# Substitutions in an antibody Fv designed against a Burkholderia phage tail protein

Target, Burkholderia phage tail protein: MNKEQIFAAITPATHQEPIKALGGAKLRFKELSGDARESLTRNMGDDFSNARFEALVVVSTVVDDRDNPMFTLDDVAALRKSRATAISEMAAVSMRINNIGAAAEADAAKN

Starting heavy chain (HC) and light chain (LC), each numbered sequentially: VH: QVQLQESGPGLVKPSETLSLTCTVSGSSIKEYSWHWVRQPPGKGLEGLGVINSKGKTLYNSALMSRVTISKDNSKSQVSLKMSSLTAADTAVYYCARGFGPIFLWVWGQGTTVTVSS VL: DIQMTQSPSSLSASLGDRVTISCSASQGIGFGLNWYQQKPDGTVKLLIYYAEFQDSGVPSRFSGSGSGTDYTLTISSLQPEDIATYYCQQNWDPPLTFGGGTKLEIK

The predicted pose of the binder on its target:
Amino acid sequence: MNKEQIFAAITPATHQEPIKALGGAKLRFKELSGDARESLTRNMGDDFSNARFEALVVVSTVVDDRDNPMFTLDDVAALRKSRATAISEMAAVSMRINNIGAAAEADAAKN
Amino acid sequence: QVQLQESGPGLVKPSETLSLTCTVSGSSIKEYSWHWVRQPPGKGLEGLGVINSKGKTLYNSALMSRVTISKDNSKSQVSLKMSSLTAADTAVYYCARGFGPIFLWVWGQGTTVTVSS
Amino acid sequence: DIQMTQSPSSLSASLGDRVTISCSASQGIGFGLNWYQQKPDGTVKLLIYYAEFQDSGVPSRFSGSGSGTDYTLTISSLQPEDIATYYCQQNWDPPLTFGGGTKLEIK
């Protein structure tokens, strides 16, 4: 496997997932790059709010048909005022796609 | 594989300050939040506080006057200090890696601290 | 702080039984509830996050449900290695708080 093949293989992918709170409608979720993960943590600032964190996860990962961000930071306030079950489900799907969990980290560290 | 190991004194005298260190291997600590949780003998889990990726802290309101959490990204270490110890502070102390403010996904083995004359 | 109440505080069941453990929050927490398993040796691991999602590698017999204020952890067929104390934890409003625990033993 050469350098070009390696970079193609590690490019953030996009996944379509059904959202129950949206009647099963599918949304597109992009894998977080390293830069996107850093931006997510920086945009929390001094805040420990669960609602803000979930909104930031949605902004960081949900994309349109051209893989452009569906939302921007300007949408965080509106997302936080939306149906909490819908935003929480979207955030949870994004975290699952990004393999957020102890077992996924352990697998990555085995090498 | 990510591993968290707490270390510090097993026995501490009343009125002294507890200092514990959590050493993280297999991962950077910079981009995560880090929690300290304790469990007194025969009792449940009690969160002590959290330090986020920016180094900001939030503490359990009942303990906030006595607790300080800090980190050293270059040494991959997270530290807990607790002042004015009493026998009620006898517990197993855990460090844990959090995903933001949501959950504690990786836990250390825990270290037993006894506060006694 | 949000208070979390677990019931029962202890439970004895037979191998293969369906086991349910309840957790109630002092106010609405949506899906902001997680479940942890603490083995007798003190080892703690995450089982369920956001009330219903299994952490990676968690056996399929563990499931979570609930929303609002009332939540349930279910073990569909109890195995010997499931001897542990189970804790719920809310993430809705800081600081994070835990339930009192449910100690599970095999008859």
């Amino acid at each position: 496997m050469n350098k070009e093949q390696i970079f193609a293989a590690i490019t953030p992918a996009t996944h379509q997932e059904p959202i129950k709170a949206l009647g099963g409608a599918k949304l597109r979720f992009k894998e977080l790059s390293g830069d996107a993960r850093e931006s997510l943590t920086r945009n929390m600032g001094d805040d420990f709010s669960n609602a803000r964190f979930e909104a930031l996860v949605v902004v960081s990962t949900v994309v349109d048909d051209r893989d452009n961000p569906m939302f921007t930071l300007d949408d965080v306030a509106a997302l936080r005022k939306s149906r909490a079950t819908a935003i929480s489900e979207m955030a949870a799907v994004s975290m699952r796609i990004n393999n957020i969990g102890a077992a996924a980290e352990a697998d990555a560290a085995k090498n | 594989q990510v591993q968290l190991q707490e270390s510090g004194p097993g026995l501490v005298k009343p009125s002294e300050t507890l200092s514990l260190t959590c050493t993280v291997s297999g991962s950077s600590i910079k981009e995560y939040s880090w929690h300290w949780v304790r469990q007194p003998p025969g009792k449940g889990l009690e969160g002590l506080g959290v330090i986020n990726s920016k180094g900001k802290t939030l503490y359990n309101s009942a303990l906030m006057s006595r607790v300080t959490i800090s980190k050293d990204n270059s040494k991959s270490q997270v530290s807990l200090k607790m002042s004015s110890l009493t026998a009620a502070d006898t517990a197993v102390y855990y460090c844990a890696r959090g995903f933001g403010p949501i959950f504690l996904w990786v836990w250390g083995q825990g270290t037993t601290v006894t506060v006694s004359s | 702080d949000i208070q979390m109440t677990q019931s029962p505080s202890s439970l004895s069941a037979s191998l293969g039984d369906r086991v349910t453990i309840s957790c109630s929050a002092s106010q609405g927490i949506g899906f902001g509830l997680n479940w942890y398993q603490q083995k007798p040796d003190g080892t703690v691991k995450l089982l369920i996050y956001y009330a219903e999602f299994q952490d990676s590698g968690v056996p399929s017999r563990f499931s979570g449900s609930g929303s609002g204020t009332d939540y349930t952890l279910t073990i569909s067929s109890l195995q010997p290695e499931d001897i542990a104390t189970y804790y719920c934890q809310q993430n809705w409003d800081p600081p994070l708080t835990f339930g009192g625990g449910t100690k599970l033993e095999i008859k």

All structures and binding effects described here were computed, not measured.

## HC G100→F and LC W92→R

The HC G100→F, LC W92→R variant showed essentially unchanged predicted binding. Both original residues had only grazed the target. HC F100 reached target M44 and F48, and LC R92 formed a salt bridge with target E54. The loss of contact between HC W105 and target I100 may have offset these gains. The starting design remained the parent.

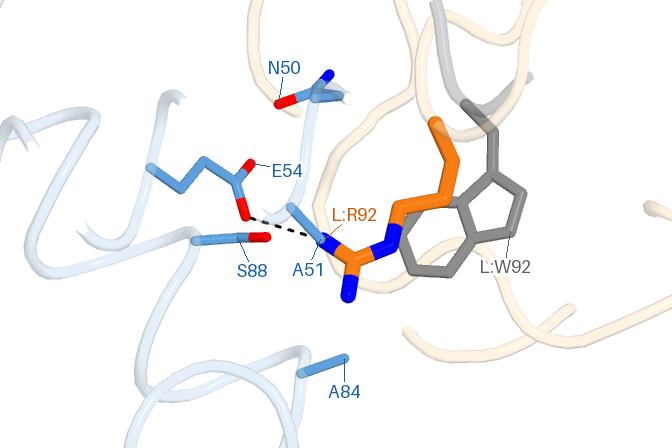
LC W92→R near target N50 and E54, with the old side chain gray, the new one orange and target residues blue. Each close-up shows one of several predicted models, with close polar atoms joined by dashes; the text goes by what most predictions agree on, which may be fewer bonds.

## LC Y50→D and N91→G

Judged against the parent, LC Y50→D with N91→G conferred diminished predicted binding and was not retained. LC Y50 had hydrogen-bonded to target E54 and lain against S88, A92 and M95, while the LC N91 backbone had bonded to target N50. The variant could not be placed reliably, but replacing a ring with a carboxylate near target E54 plausibly cost packing and added repulsion.

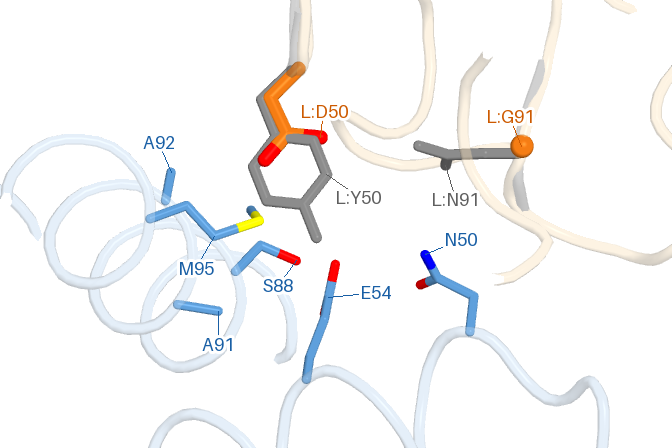
LC Y50→D and N91→G overlaid on the parent's pose, near target N50, E54 and M95.

## HC F103→Y, LC E52→Y and LC D55→N

HC F103→Y, LC E52→Y and LC D55→N produced looser predicted binding than the parent and were discarded. HC F103 had rested against target M95 and I100, LC E52 had paired with target K20, and LC D55 had been peripheral. Losing the salt bridge or bringing a hydroxyl into a nonpolar patch could have been responsible, although the variant's pose was too uncertain to tell.

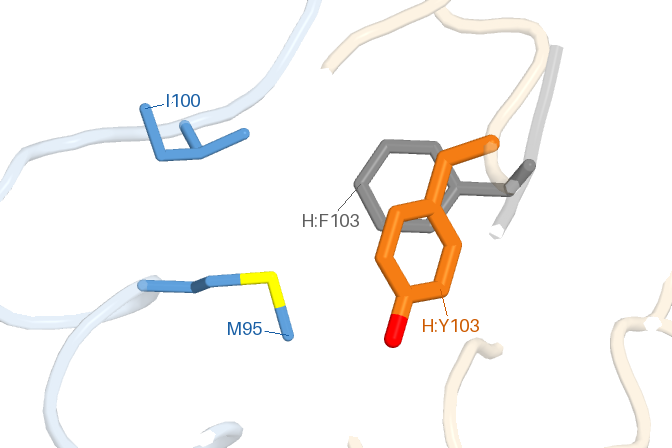
HC F103→Y overlaid on the parent's pose, beside target M95 and I100.

## HC L58→A and LC S56→Y

With HC L58→A and LC S56→Y, the predicted hold on the target loosened, and the parent was kept. HC L58 had contacted target F48, and LC S56 had adjoined target A103. No dependable pose emerged. Alanine may have left target F48 less covered, or tyrosine may have crowded a site suited to serine.

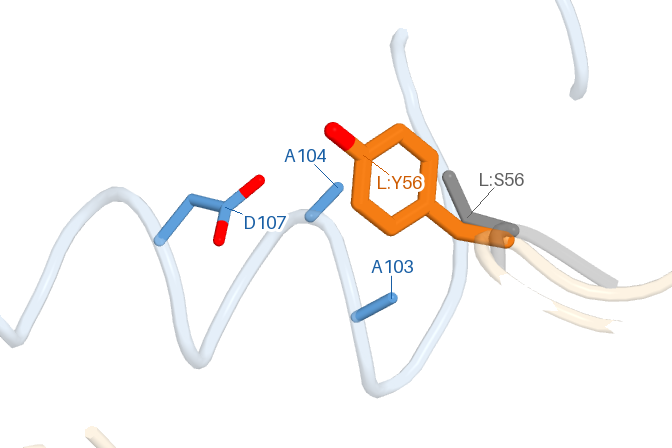
LC S56→Y overlaid on the parent's pose, near target A103, A104 and D107.

## LC F53→Y and N91→R

Our model estimated that LC F53→Y with N91→R did not appreciably change binding, so neither was adopted. LC Y53 preserved the phenylalanine's contact with target A92. LC R91 still hydrogen-bonded to target N50 and added a salt bridge with E54. Elsewhere, HC F99 gained target L40 while HC F103 lost target I100, suggesting an even exchange.

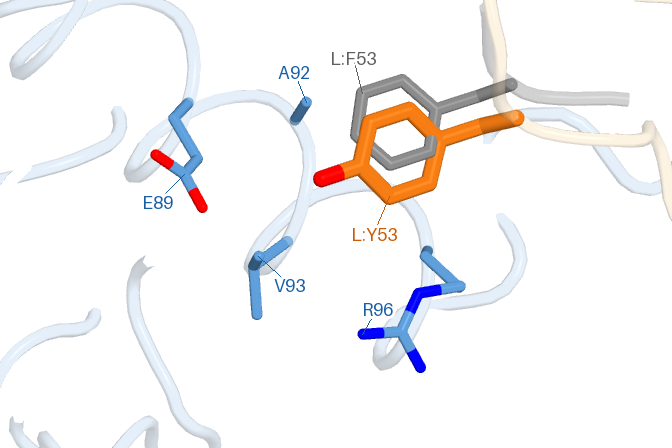
LC F53→Y near target A92, V93 and R96.

## HC S33→W

The HC S33→W variant showed greatly improved predicted binding and became the parent. Serine at this CDR-H1 position had made no persistent contact, whereas tryptophan lay against target M44 and F48. The large indole probably filled vacant space and buried these hydrophobic side chains, with no existing contact sacrificed.

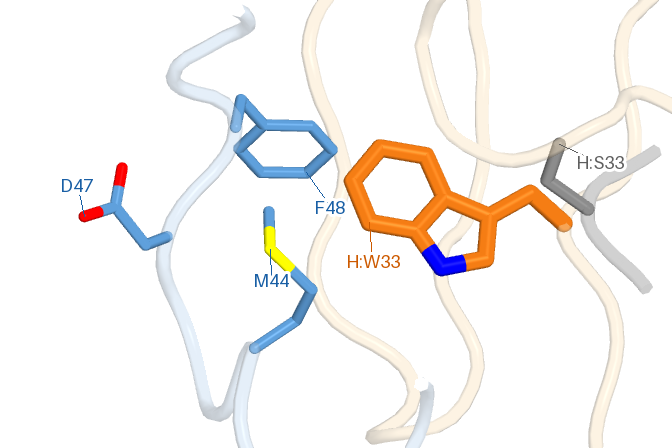
HC S33→W beside target M44, D47 and F48.

## LC Y49→F

Judged against the new parent, LC Y49→F conferred diminished predicted binding and was rejected. This framework tyrosine had contacted target M95 and R96 and hydrogen-bonded to the R96 backbone. Phenylalanine lacked that bond and only brushed target M95 and I100, and HC E31 lost a backbone hydrogen bond with target T41. The hydroxyl therefore appeared to anchor the ring against the target helix.

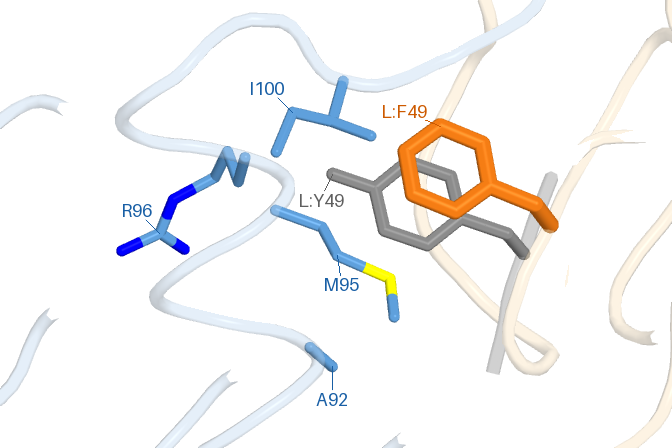
LC Y49→F near target M95, R96 and I100.

## HC N52→K, HC G100→K and LC Y49→F

HC N52→K, HC G100→K and LC Y49→F produced much looser predicted binding than the parent, which was kept. HC N52 had bonded to the target G45 backbone and contacted F48, while HC G100 had skimmed target F53. The variant's own contacts could not be established. The decline exceeded that for LC Y49→F alone, suggesting that one or both lysines were poorly tolerated near these aromatic residues.

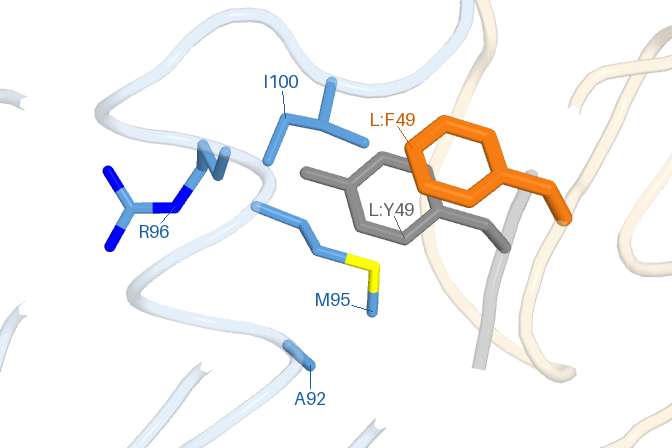
LC Y49→F with target A92, M95, R96 and I100.

## LC F31→H and Y50→M

The change was LC F31→H with Y50→M, and the predicted hold on the target was looser. In CDR-L1, histidine met target S88, where phenylalanine had grazed T85. LC M50 contacted target A91, A92 and M95 but lacked the tyrosine's hydrogen bond to E54. HC P101 and I102 also lost target N50. New hydrogen bonds from LC Y49 and N91 apparently did not compensate, and the pair was dropped.

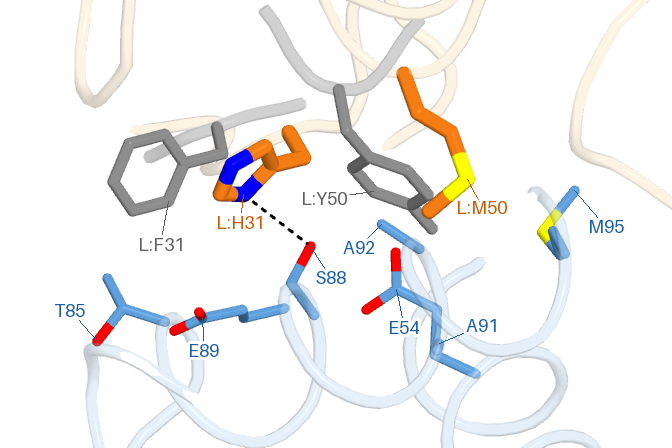
LC Y50→M and F31→H near target E54, S88, A92 and M95.

## HC T57→A, HC F99→W and LC F31→L

Our model estimated that HC T57→A, HC F99→W and LC F31→L boosted binding, and all were carried forward. In CDR-H3, W99 kept the phenylalanine's contacts with target F53, M95 and I100 and extended to L32 and R37. LC L31 settled against target S88 and E89, while HC position 57 stayed marginal. Broader packing probably outweighed the lost bond between HC N52 and target G45, although no substitution could be credited individually.

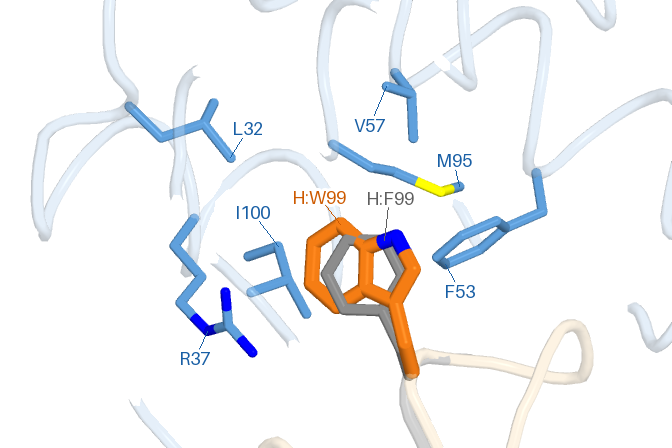
HC F99→W among target L32, R37, F53, M95 and I100.

## LC G32→R

The LC G32→R variant showed essentially unchanged predicted binding and was not adopted. Glycine had made no lasting contact, whereas arginine formed a salt bridge with target E54 and a hydrogen bond to S88. Other contacts shifted, with HC I102, HC F103 and LC Y49 losing target F53, I100 and R96, respectively. These losses and the cost of desolvating the charges may have cancelled the gains.

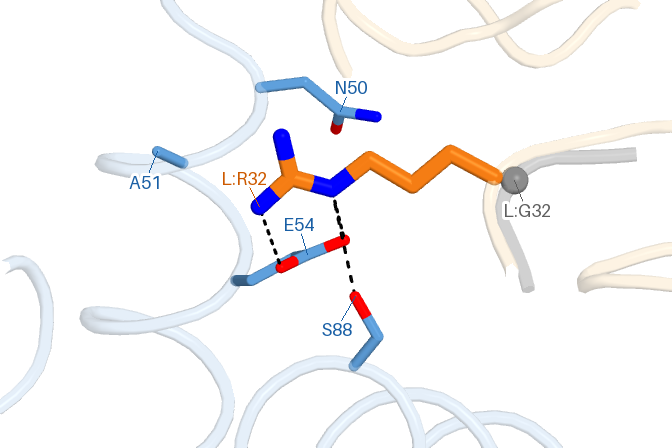
LC G32→R near target N50, E54 and S88.

## HC K54→A and W105→Y

Judged against the parent, HC K54→A with W105→Y conferred improved predicted binding, and this variant became the parent. HC A54 contacted target D46, where lysine had contacted G45, and HC N52 gained a hydrogen bond to the D46 backbone. HC Y105 kept target I100 and exchanged G101 for A104. The smaller side chains may have seated better, but their contributions were not separated.

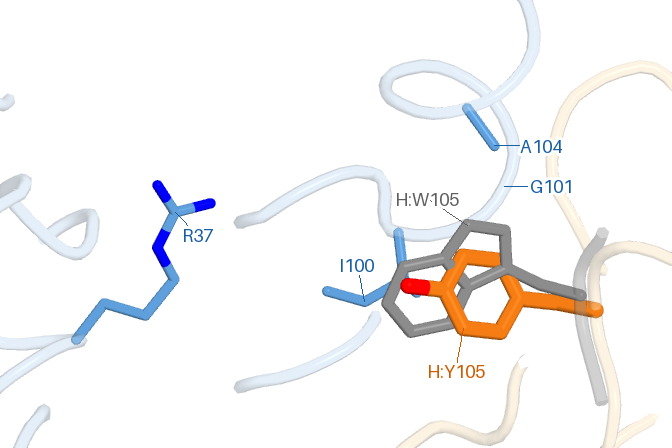
HC W105→Y near target I100, G101 and A104.

## HC Y105→D, LC G32→R and LC L33→A

HC Y105→D, LC G32→R and LC L33→A produced predicted binding roughly equivalent to the parent's and were not retained. HC D105 contacted target G101 in place of I100 and A104, and HC F103 lost target M95. LC R32 again paired with target E54, while LC position 33 stayed off the interface. The contacts did not clearly explain why the lost packing was tolerated.

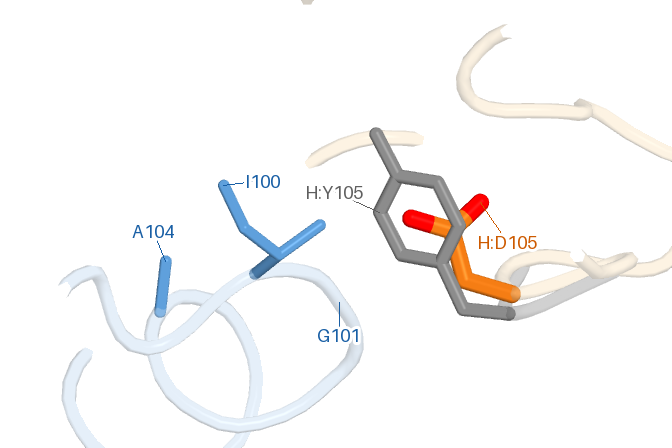
HC Y105→D near target I100, G101 and A104.

## HC N52→R, A54→S and L58→N

With HC N52→R, A54→S and L58→N in CDR-H2, the predicted hold on the target became much looser, and the parent was kept. HC S54 hydrogen-bonded to target D46, but HC R52 lost the asparagine's bond to that residue's backbone. HC positions 50, 52, 56 and 58 all lost contact with target F48. Uncovering this ring was the likeliest cause of the decline.

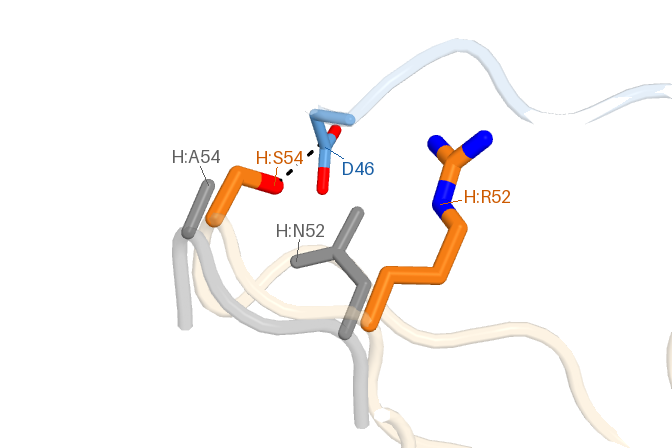
HC N52→R and A54→S beside target D46, with the parent overlaid on the variant's pose.

## HC R97→L, LC Y49→W and LC F53→N

Our model estimated that HC R97→L, LC Y49→W and LC F53→N sharply diminished binding, so they were rejected. HC L97 lost the arginine's marginal contact with target A104. LC W49 preserved the tyrosine's packing but not its bond to the target R96 backbone. LC N53 hydrogen-bonded to target R96 but gave up nonpolar contact with A92 and V93. Both LC losses plausibly weakened the grip on this helix.

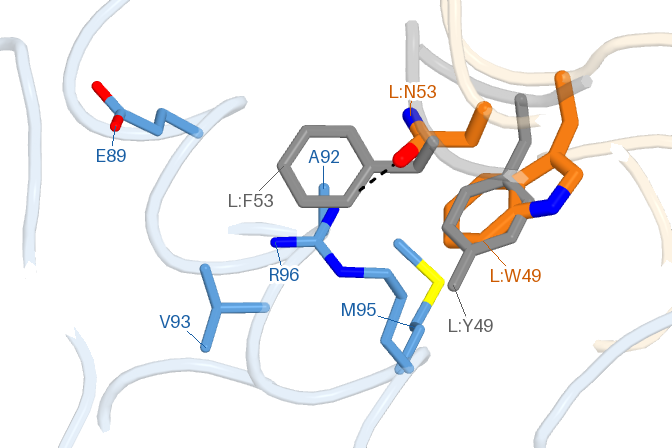
LC Y49→W and F53→N near target A92, V93, M95 and R96.

## Final design and interface requirements

The best design carried HC S33→W, K54→A, T57→A, F99→W and W105→Y with LC F31→L. It had a confidently modelled interface and was predicted to bind far better than the starting design.

Final sequences: VH: QVQLQESGPGLVKPSETLSLTCTVSGSSIKEYWWHWVRQPPGKGLEGLGVINSAGKALYNSALMSRVTISKDNSKSQVSLKMSSLTAADTAVYYCARGWGPIFLYVWGQGTTVTVSS VL: DIQMTQSPSSLSASLGDRVTISCSASQGIGLGLNWYQQKPDGTVKLLIYYAEFQDSGVPSRFSGSGSGTDYTLTISSLQPEDIATYYCQQNWDPPLTFGGGTKLEIK

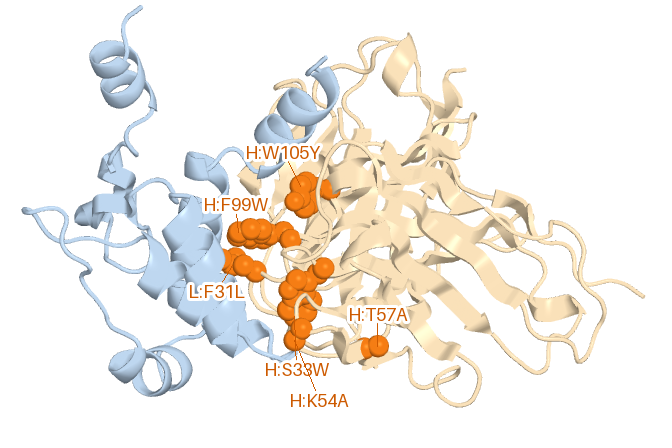
The final complex, with the target pale blue, the binder pale orange and side chains that differ from the start as orange spheres.

The predictions favored hydrophobic coverage of two target regions. At target M44 and F48, tryptophan at HC 33 gave the clearest gain, with HC V50, N52, K56 and L58 also surrounding F48. Target F53, M95 and I100 were covered by large nonpolar side chains in CDR-H3, namely W99, I102 and F103.

Around this core, the predictions favored tyrosines at LC 49 and 50, which combined packing with hydrogen bonds to the target R96 backbone and E54, respectively. The best design also kept an aromatic ring at LC 53 against target A92 and V93, a compact asparagine at HC 52 bonded to the target backbone, and LC E52 paired with target K20.

Removing the LC Y49 hydroxyl was disfavored on its own. Variants that replaced LC Y50, shortened HC L58 or placed a long basic residue at HC 52 also fared worse, though always alongside other substitutions. Variants with arginines that reached target E54 brought no net predicted gain, so covering more nonpolar surface while preserving existing hydrogen bonds appeared more useful than adding salt bridges.